The target is a YlbF family regulator from Halanaerobium.

Target sequence: MSKISEKAQELGQLLINSEEYLKMEKAEESLENDEKAVEMLNNFEEKQQEFANDRSNQELRTELQSLQKEMLKNDKINNYFQTQQQFGKLMDTINHEISHILNPDQGCCSSDEGCCS

Starting binder: NRVARIVRRARRRMSFYPVSGDESSIKNTAAVAVLEALNVIEDEEASEEEKEEAKDAIEEIEELAEELLELAED

Co-folded model of the target and the binder:
Amino acid sequence: MSKISEKAQELGQLLINSEEYLKMEKAEESLENDEKAVEMLNNFEEKQQEFANDRSNQELRTELQSLQKEMLKNDKINNYFQTQQQFGKLMDTINHEISHILNPDQGCCSSDEGCCS
Amino acid sequence: NRVARIVRRARRRMSFYPVSGDESSIKNTAAVAVLEALNVIEDEEASEEEKEEAKDAIEEIEELAEELLELAED
């Protein structure tokens, strides 16, 4: 096993044990115990597959948008989405740090206000 | 079955993005799921069947992420 692979596994363990990941995992458990929430997600996933096979279909696109709005009214789905976004911000930070090391000329102007005029 | 759980969680986590979504969130979700599957492949206590399932799961996750990223661009 290479040293890079070892460090990647260590990072993965830190991510899985992070507060952000554990909150997302708890929200998933609450969601999975809600039969209505699971049904709404399954229906949305089916519609996504239909849209993937017919990408120009504006009616399917509108249906997906309407289903997502309805799902976000469910407290369990909404909480899950919020925890997923918080974990996503942690991942974005990690990805930006790595990208900055690999491409140092790009780090200032692409992401944060206050770095550029 | 932990591999099936990995795939199910990744699919559900990515489901929200094509309609209102953030391209980076789809990529981040896929990256974590691939890391979880790689942990199964490198687990010496995992069976050969479980490791093969994890390799298949990586392909499935990457294909789903590509489909969802294309939808998010529209």
């Amino acid at each position: 096993m290479s040293k890079i692979s070892e460090k990647a596994q260590e990072l993965g363990q830190l991510l899985i044990n992070s507060e952000e990941y554990l909150k997302m995992e708890k929200a998933e458990e609450s969601l999975e115990n809600d039969e209505k929430a699971v049904e709404m997600l399954n229906n949305f996933e089916e519609k996504q597959q239909e849209f993937a096979n017919d990408r120009s279909n504006q009616e399917l696109r509108t249906e997906l948008q309407s289903l997502q709005k309805e799902m976000l009214k469910n407290d369990k789905i909404n909480n899950y989405f919020q925890t997923q976004q918080q974990f996503g911000k942690l991942m974005d930070t990690i990805n930006h740090e790595i990208s900055h090391i690999l491409n140092p000329d790009q780090g200032c102007c692409s992401s944060d206000e206050g770095c550029c005029s | 079955n932990r591999v099936a759980r990995i795939v199910r969680r990744a699919r559900r986590r990515m489901s929200f993005y094509p309609v209102s979504g953030d391209e980076s969130s789809i990529k981040n979700t896929a990256a974590v799921a691939v890391l979880e599957a790689l942990n199964v492949i490198e687990d010496e206590e995992a069976s050969e069947e479980e490791k093969e399932e994890a390799k298949d799961a990586i392909e499935e996750i990457e294909e789903l992420a590509e489909e969802l990223l294309e939808l998010a661009e529209d």

All structures and outcomes here come from comparing computer predictions, and none is measured.

## Mutant 1

Problem: Binder R9, in helix 1, hydrogen-bonds to target Y21 and forms salt bridges with E25 and E28; binder S20 grazes Q68. Is predicted binding tighter or looser after R9Y+S20L?

Solution: Neither, really, so the starting binder remains the working design. Y9 rests on target E28 and E32, and L20 on Q68. Added packing may offset the lost polar bonds.

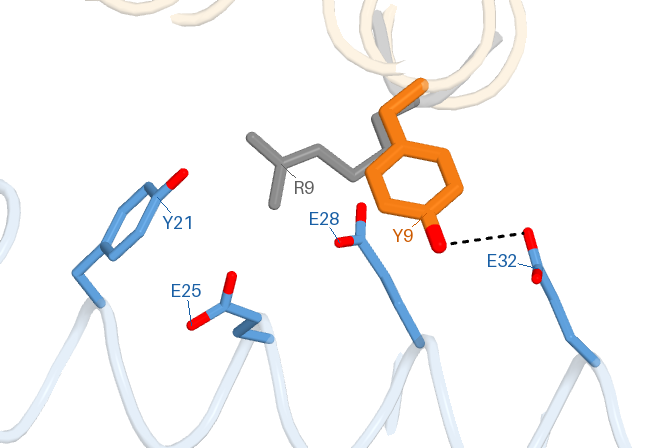
R9Y near target Y21, E25, E28 and E32, with the old side chain gray, the new orange and target residues blue. The close-ups each come from a single predicted structure, whose polar contacts are dashed; only those that persist from model to model count as bonds in the text.

## Mutant 2

Problem: Binder R9 faces acidic target residues, and Y17 lies against target Q84. Would you expect R9E+Y17H to bind more tightly or more loosely than the working design?

Solution: More loosely, the prediction says, and it is dropped. Its placement is uncertain. E9 may be repelled by target E25 and E28, though Y17H could also contribute.

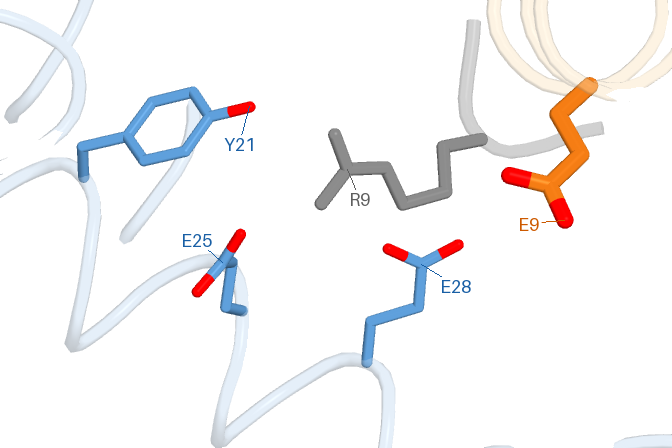
R9E with target Y21, E25 and E28.

## Mutant 3

Problem: Binder R12 hydrogen-bonds to target N42, while E70, in helix 3, brushes target R55. Rank R12Y+E70W against the working design: which is predicted to bind more strongly?

Solution: The working design, which stays. With no reliable model of the complex, neither substitution can be singled out.

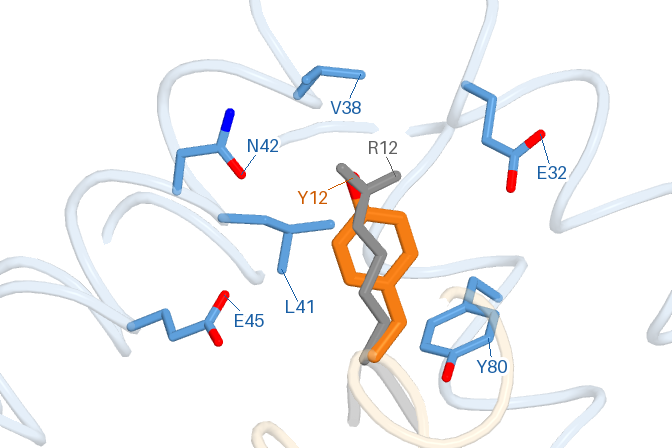
R12Y among target V38, L41, N42 and E45.

## Mutant 4

Problem: Binder R9 bonds to target Y21, E25 and E28, R12 to N42, and Y17 touches Q84. Does R9Y+R12K+Y17F tighten or loosen predicted binding?

Solution: It loosens it and is discarded. No dependable arrangement emerges. R9Y was tolerated alongside S20L, so the other substitutions, or the combination, may be responsible.

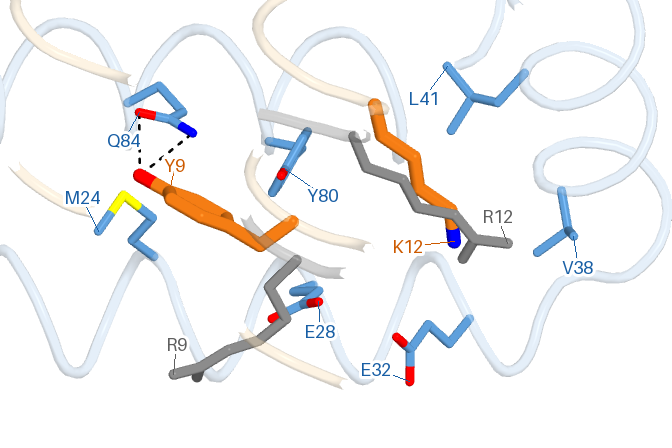
R9Y+R12K with target E28, E32, V38 and L41.

## Mutant 5

Problem: Binder S20 skims target Q68; N28, in helix 2, contacts target M91 and hydrogen-bonds to D92 and N95. How would you expect S20Q+N28T to bind?

Solution: About as well in the model, so the working design stands. Q20 settles against target Q68, while T28 only grazes M91. Either the asparagine's hydrogen bonds matter little or Q20 compensates.

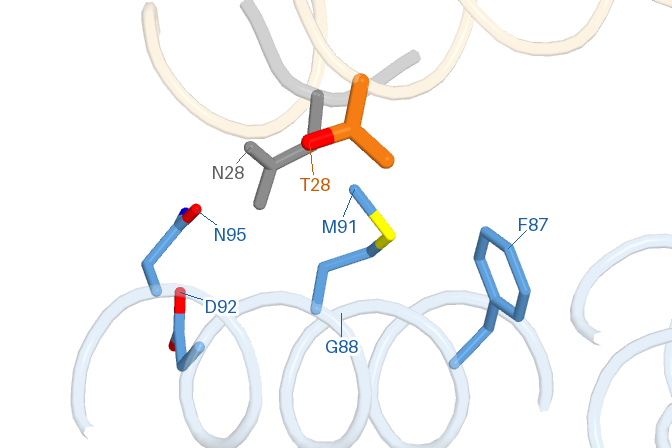
N28T beside target M91, D92 and N95.

## Mutant 6

Problem: Binder R8 forms a salt bridge with target E32, and R11 has no consistent partner. Which ranks higher in predicted binding, R8M+R11W or the working design?

Solution: The working design, which is kept. The mutant cannot be placed reliably, but removing positive charge near an acidic surface is a plausible cost.

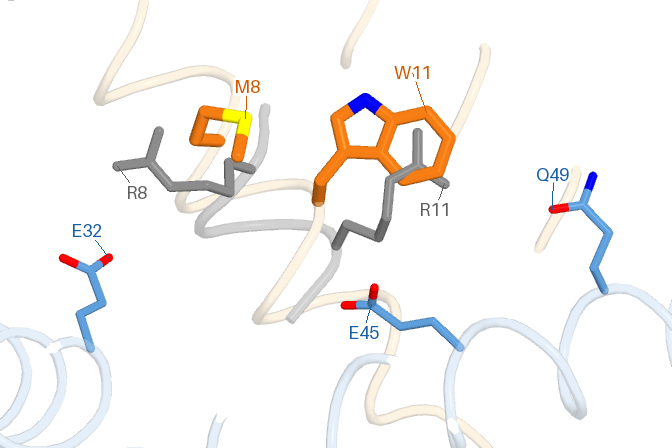
R8M+R11W with target E32, E45 and Q49.

## Mutant 7

Problem: Binder L71, in helix 3, nestles against target F51, A52 and R55. Tighter or looser predicted binding after L71T?

Solution: Neither, and L71 stays. The mutant's position is uncertain, so the tie says little about how a smaller, more polar side chain fits here.

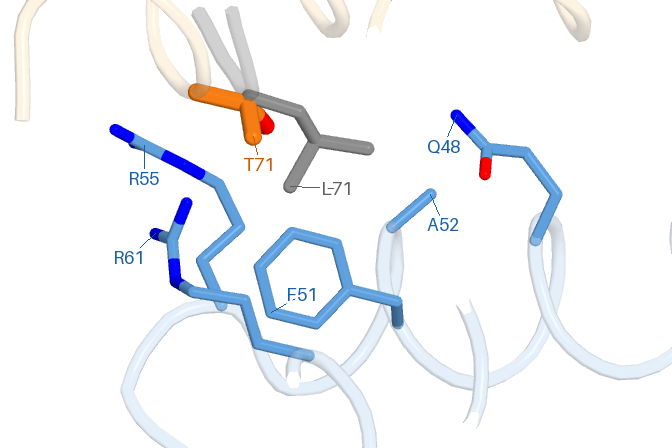
L71T near target F51, A52 and R55.

## Mutant 8

Problem: Binder V19 sits against hydrophobic target F44 and L64. Should we expect V19D to bind more tightly or more loosely?

Solution: It is predicted to bind about as well, and is not adopted. A charge would normally suit these neighbors poorly, but no trustworthy structure is available to explain the tie.

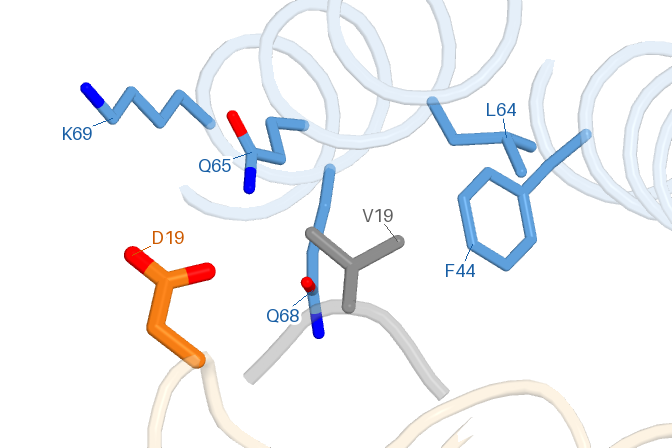
V19D laid onto the earlier design's pose, near target F44, L64 and Q68.

## Mutant 9

Problem: The ring of binder Y17 leans on target Q84. Rank Y17T against the working design for predicted binding.

Solution: They look equivalent, so Y17 stays. T17 just brushes target Q48. Binder P18 gains contact with F81 and binder S24 bonds to D92, while V19 leaves F44. These shifts may balance out.

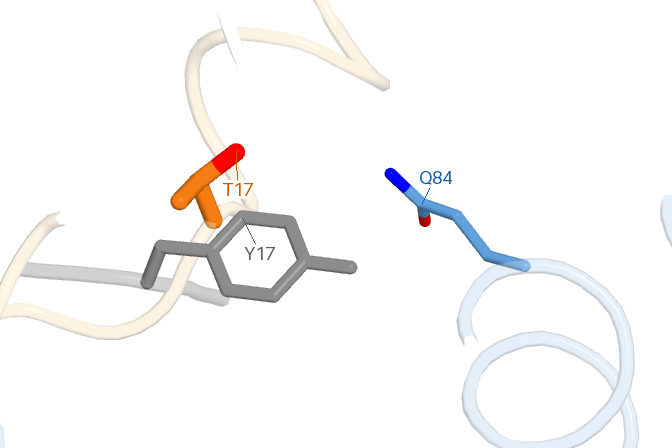
Y17T beside target Q84.

## Mutant 10

Problem: Binder R12, in helix 1, hydrogen-bonds to target N42. Is modelled binding tighter or looser with R12W?

Solution: Tighter, and R12W joins the working design. W12 keeps a hydrogen bond to target N42 and packs against L31, V38 and L41, while binder F16 reaches L72. Covering this hydrophobic patch with a broad ring probably outweighs the lost contacts of binder R9 with Y21, S15 with Q48 and V19 with F44. Tyrosine, tried only with E70W, gave no such gain.

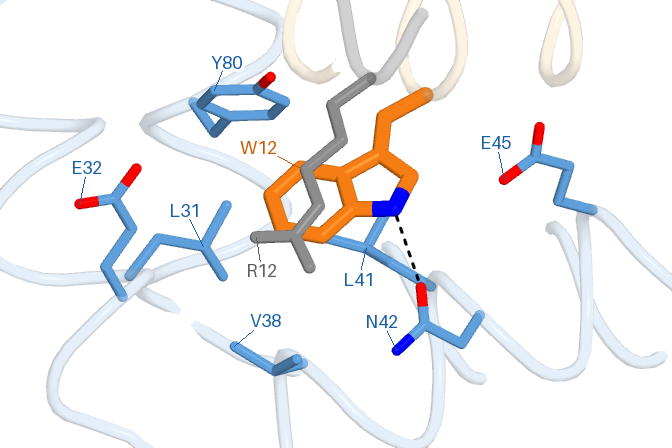
R12W among target L31, V38, L41 and N42.

## Mutant 11

Problem: Binder R9 now forms salt bridges with target E25 and E28. Would you expect R9H to bind more tightly or more loosely than the working design?

Solution: Far more tightly, by prediction, and it is carried forward. H9 packs against target E28, E32 and Y80, hydrogen-bonding to E32 and Y80. Binder R5 gains salt bridges with E28 and E32. A compact polar side chain seems to anchor on Y80, which Y9 did not reach in an earlier background, while leaving the acids to R5.

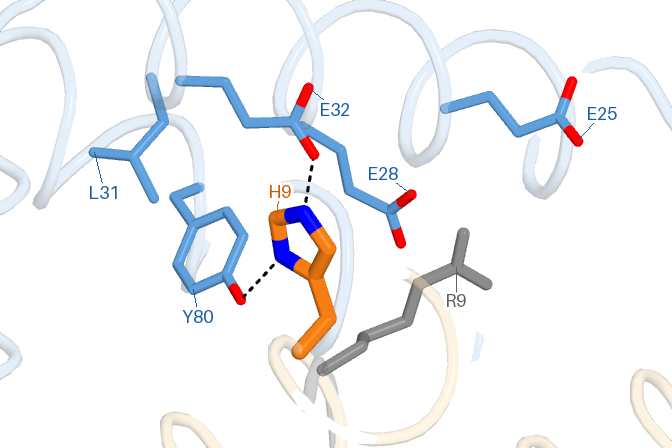
R9H with target E25, E28, E32 and Y80.

## Mutant 12

Problem: Binder R13 pairs with target E28, hydrogen-bonds to Q84 and touches M24, Y80 and F81; L71 rests on F51, A52 and R55. Which is predicted to bind more strongly, R13K+L71V or the working design?

Solution: The mutant, which becomes the working design. K13 keeps the E28 salt bridge and packs on target Y80, F81 and Q84. V71 retains the leucine's partners, and binder D74 now meets R55. Smaller side chains may seat more easily, but the credit cannot be divided.

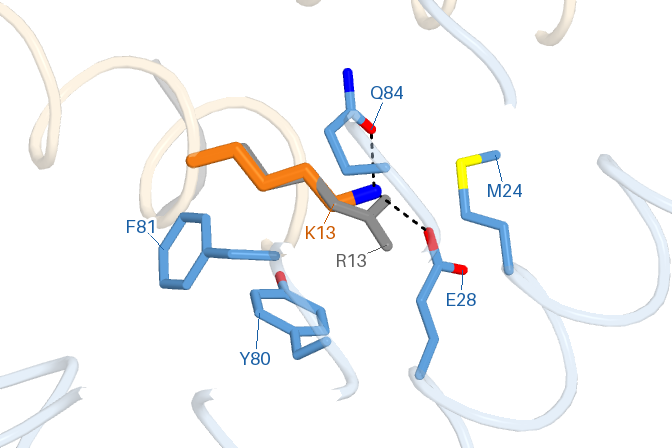
R13K with target M24, E28, Y80, F81 and Q84.

## Mutant 13

Problem: Binder R5 pairs with target E28 and E32, H9 bonds to E32 and Y80, and E70 grazes R55. Tighter or looser predicted binding after R5K+H9N+E70D?

Solution: Neither, and none is kept. K5 pairs only with target E32, N9 preserves the Y80 hydrogen bond, and D70 forms a salt bridge with R55. That bridge may offset the losses, or the Y80 bond may be what counts most.

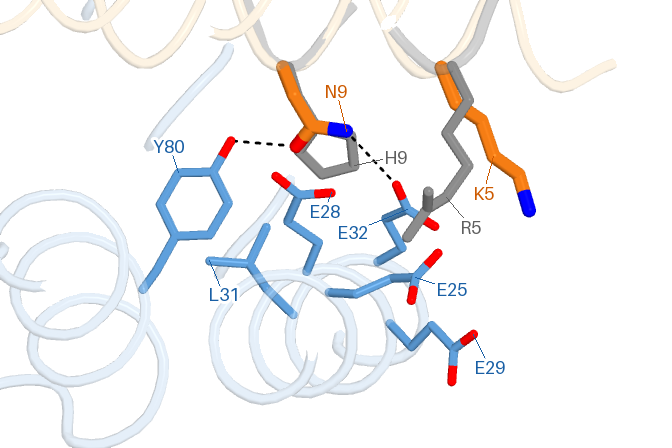
H9N+R5K near target E28, E32 and Y80.

## Mutant 14

Problem: In helix 2, binder T29 hydrogen-bonds to target Q84 and V32 contacts F87 and M91; L68, in helix 3, skims Q48. How would you expect T29V+V32A+L68H to bind?

Solution: More tightly in the model, and the working design takes all three. V29 packs against target Q84, A32 keeps F87, and H68 has no lasting contact. Binder Y17 gains packing on Q84 and a hydrogen bond to Q85, and V19 a backbone bond to R61. The binder may settle differently, though no substitution is tested alone.

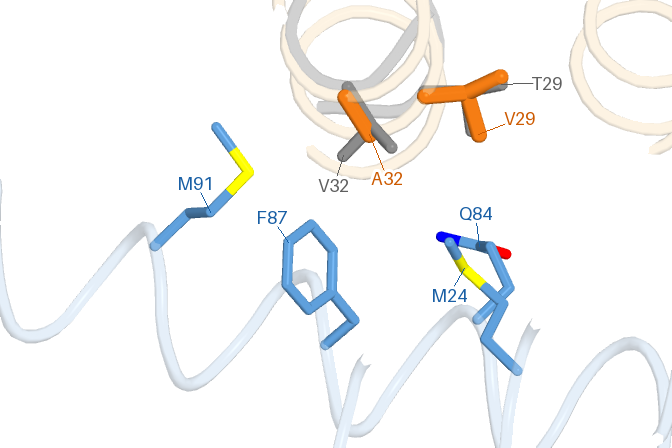
V32A+T29V with target Q84, F87 and M91.

## Mutant 15

Problem: Binder F16 lies among target F44, Q68, M71, L72 and F81, with a backbone hydrogen bond to Q68. Rank F16H against the working design for predicted binding.

Solution: The working design appears far stronger, and F16 stays. The mutant has no convincing placement. A smaller, polar ring probably fills this largely hydrophobic pocket poorly.

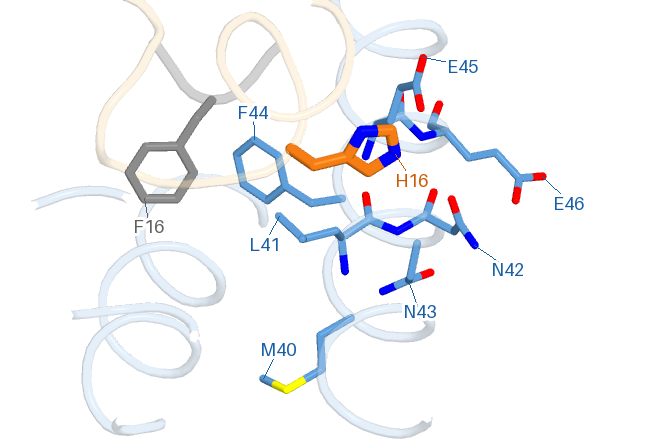
F16H laid onto the earlier design's pose, near target L41, F44 and E45.

## Mutant 16

Problem: Binder N28 touches target G88 and hydrogen-bonds to D92. Does N28P make predicted binding tighter or looser?

Solution: Far looser, so it is dropped. P28 keeps only target G88; binder Y17 loses its packing on Q84, and S25 its bond to Q85. Threonine also gave up the D92 bond, with little change alongside S20Q, so proline probably does its damage by distorting helix 2.

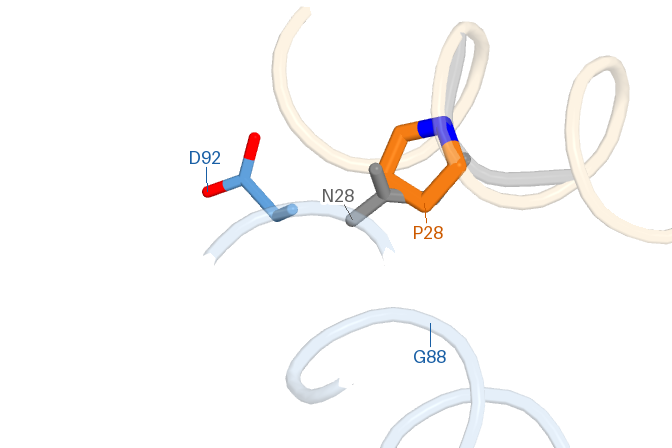
N28P beside target G88 and D92.

## The resulting design

The best design overall carries R9H+R12W+R13K+T29V+V32A+L68H+L71V. Its interface is modelled with confidence, and its predicted binding is far stronger than the starting binder's.

Final binder: NRVARIVRHARWKMSFYPVSGDESSIKNVAAAAVLEALNVIEDEEASEEEKEEAKDAIEEIEELAEEHLEVAED

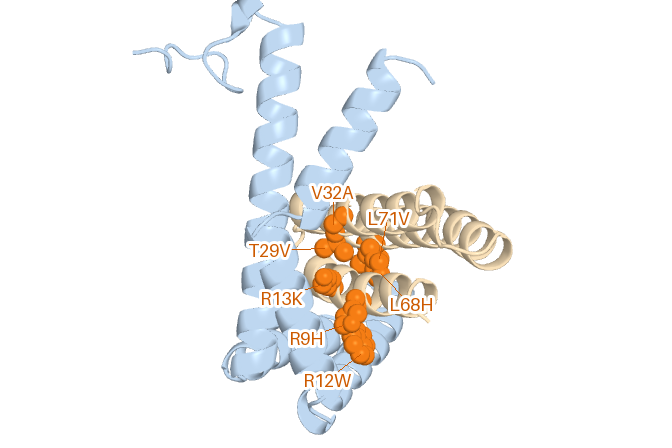
The whole final complex, target pale blue and binder pale orange, with side chains that differ from the start as orange spheres.

## What this target wants

The predictions favor large hydrophobic rings on binder helix 1: W12 against target L31, V38 and L41, and F16 among F44, M71, L72 and F81. They also favor a compact polar residue at binder position 9, such as histidine, bonding to target Y80. Basic side chains at 5 and 13 complement the target's acidic E25, E28 and E32.

On helix 2, small nonpolar residues at binder positions 29 and 32 suit target Q84 and F87, though they were tested only together with L68H. On helix 3, V71 meets target F51 and A52, while acidic E70 and D74 pair with R55.

The predictions argue most clearly against histidine at binder position 16 and proline at 28. With less certainty, since those mutants combined substitutions, they discourage an acid at 9 or removing the positive charges at 8 and 11.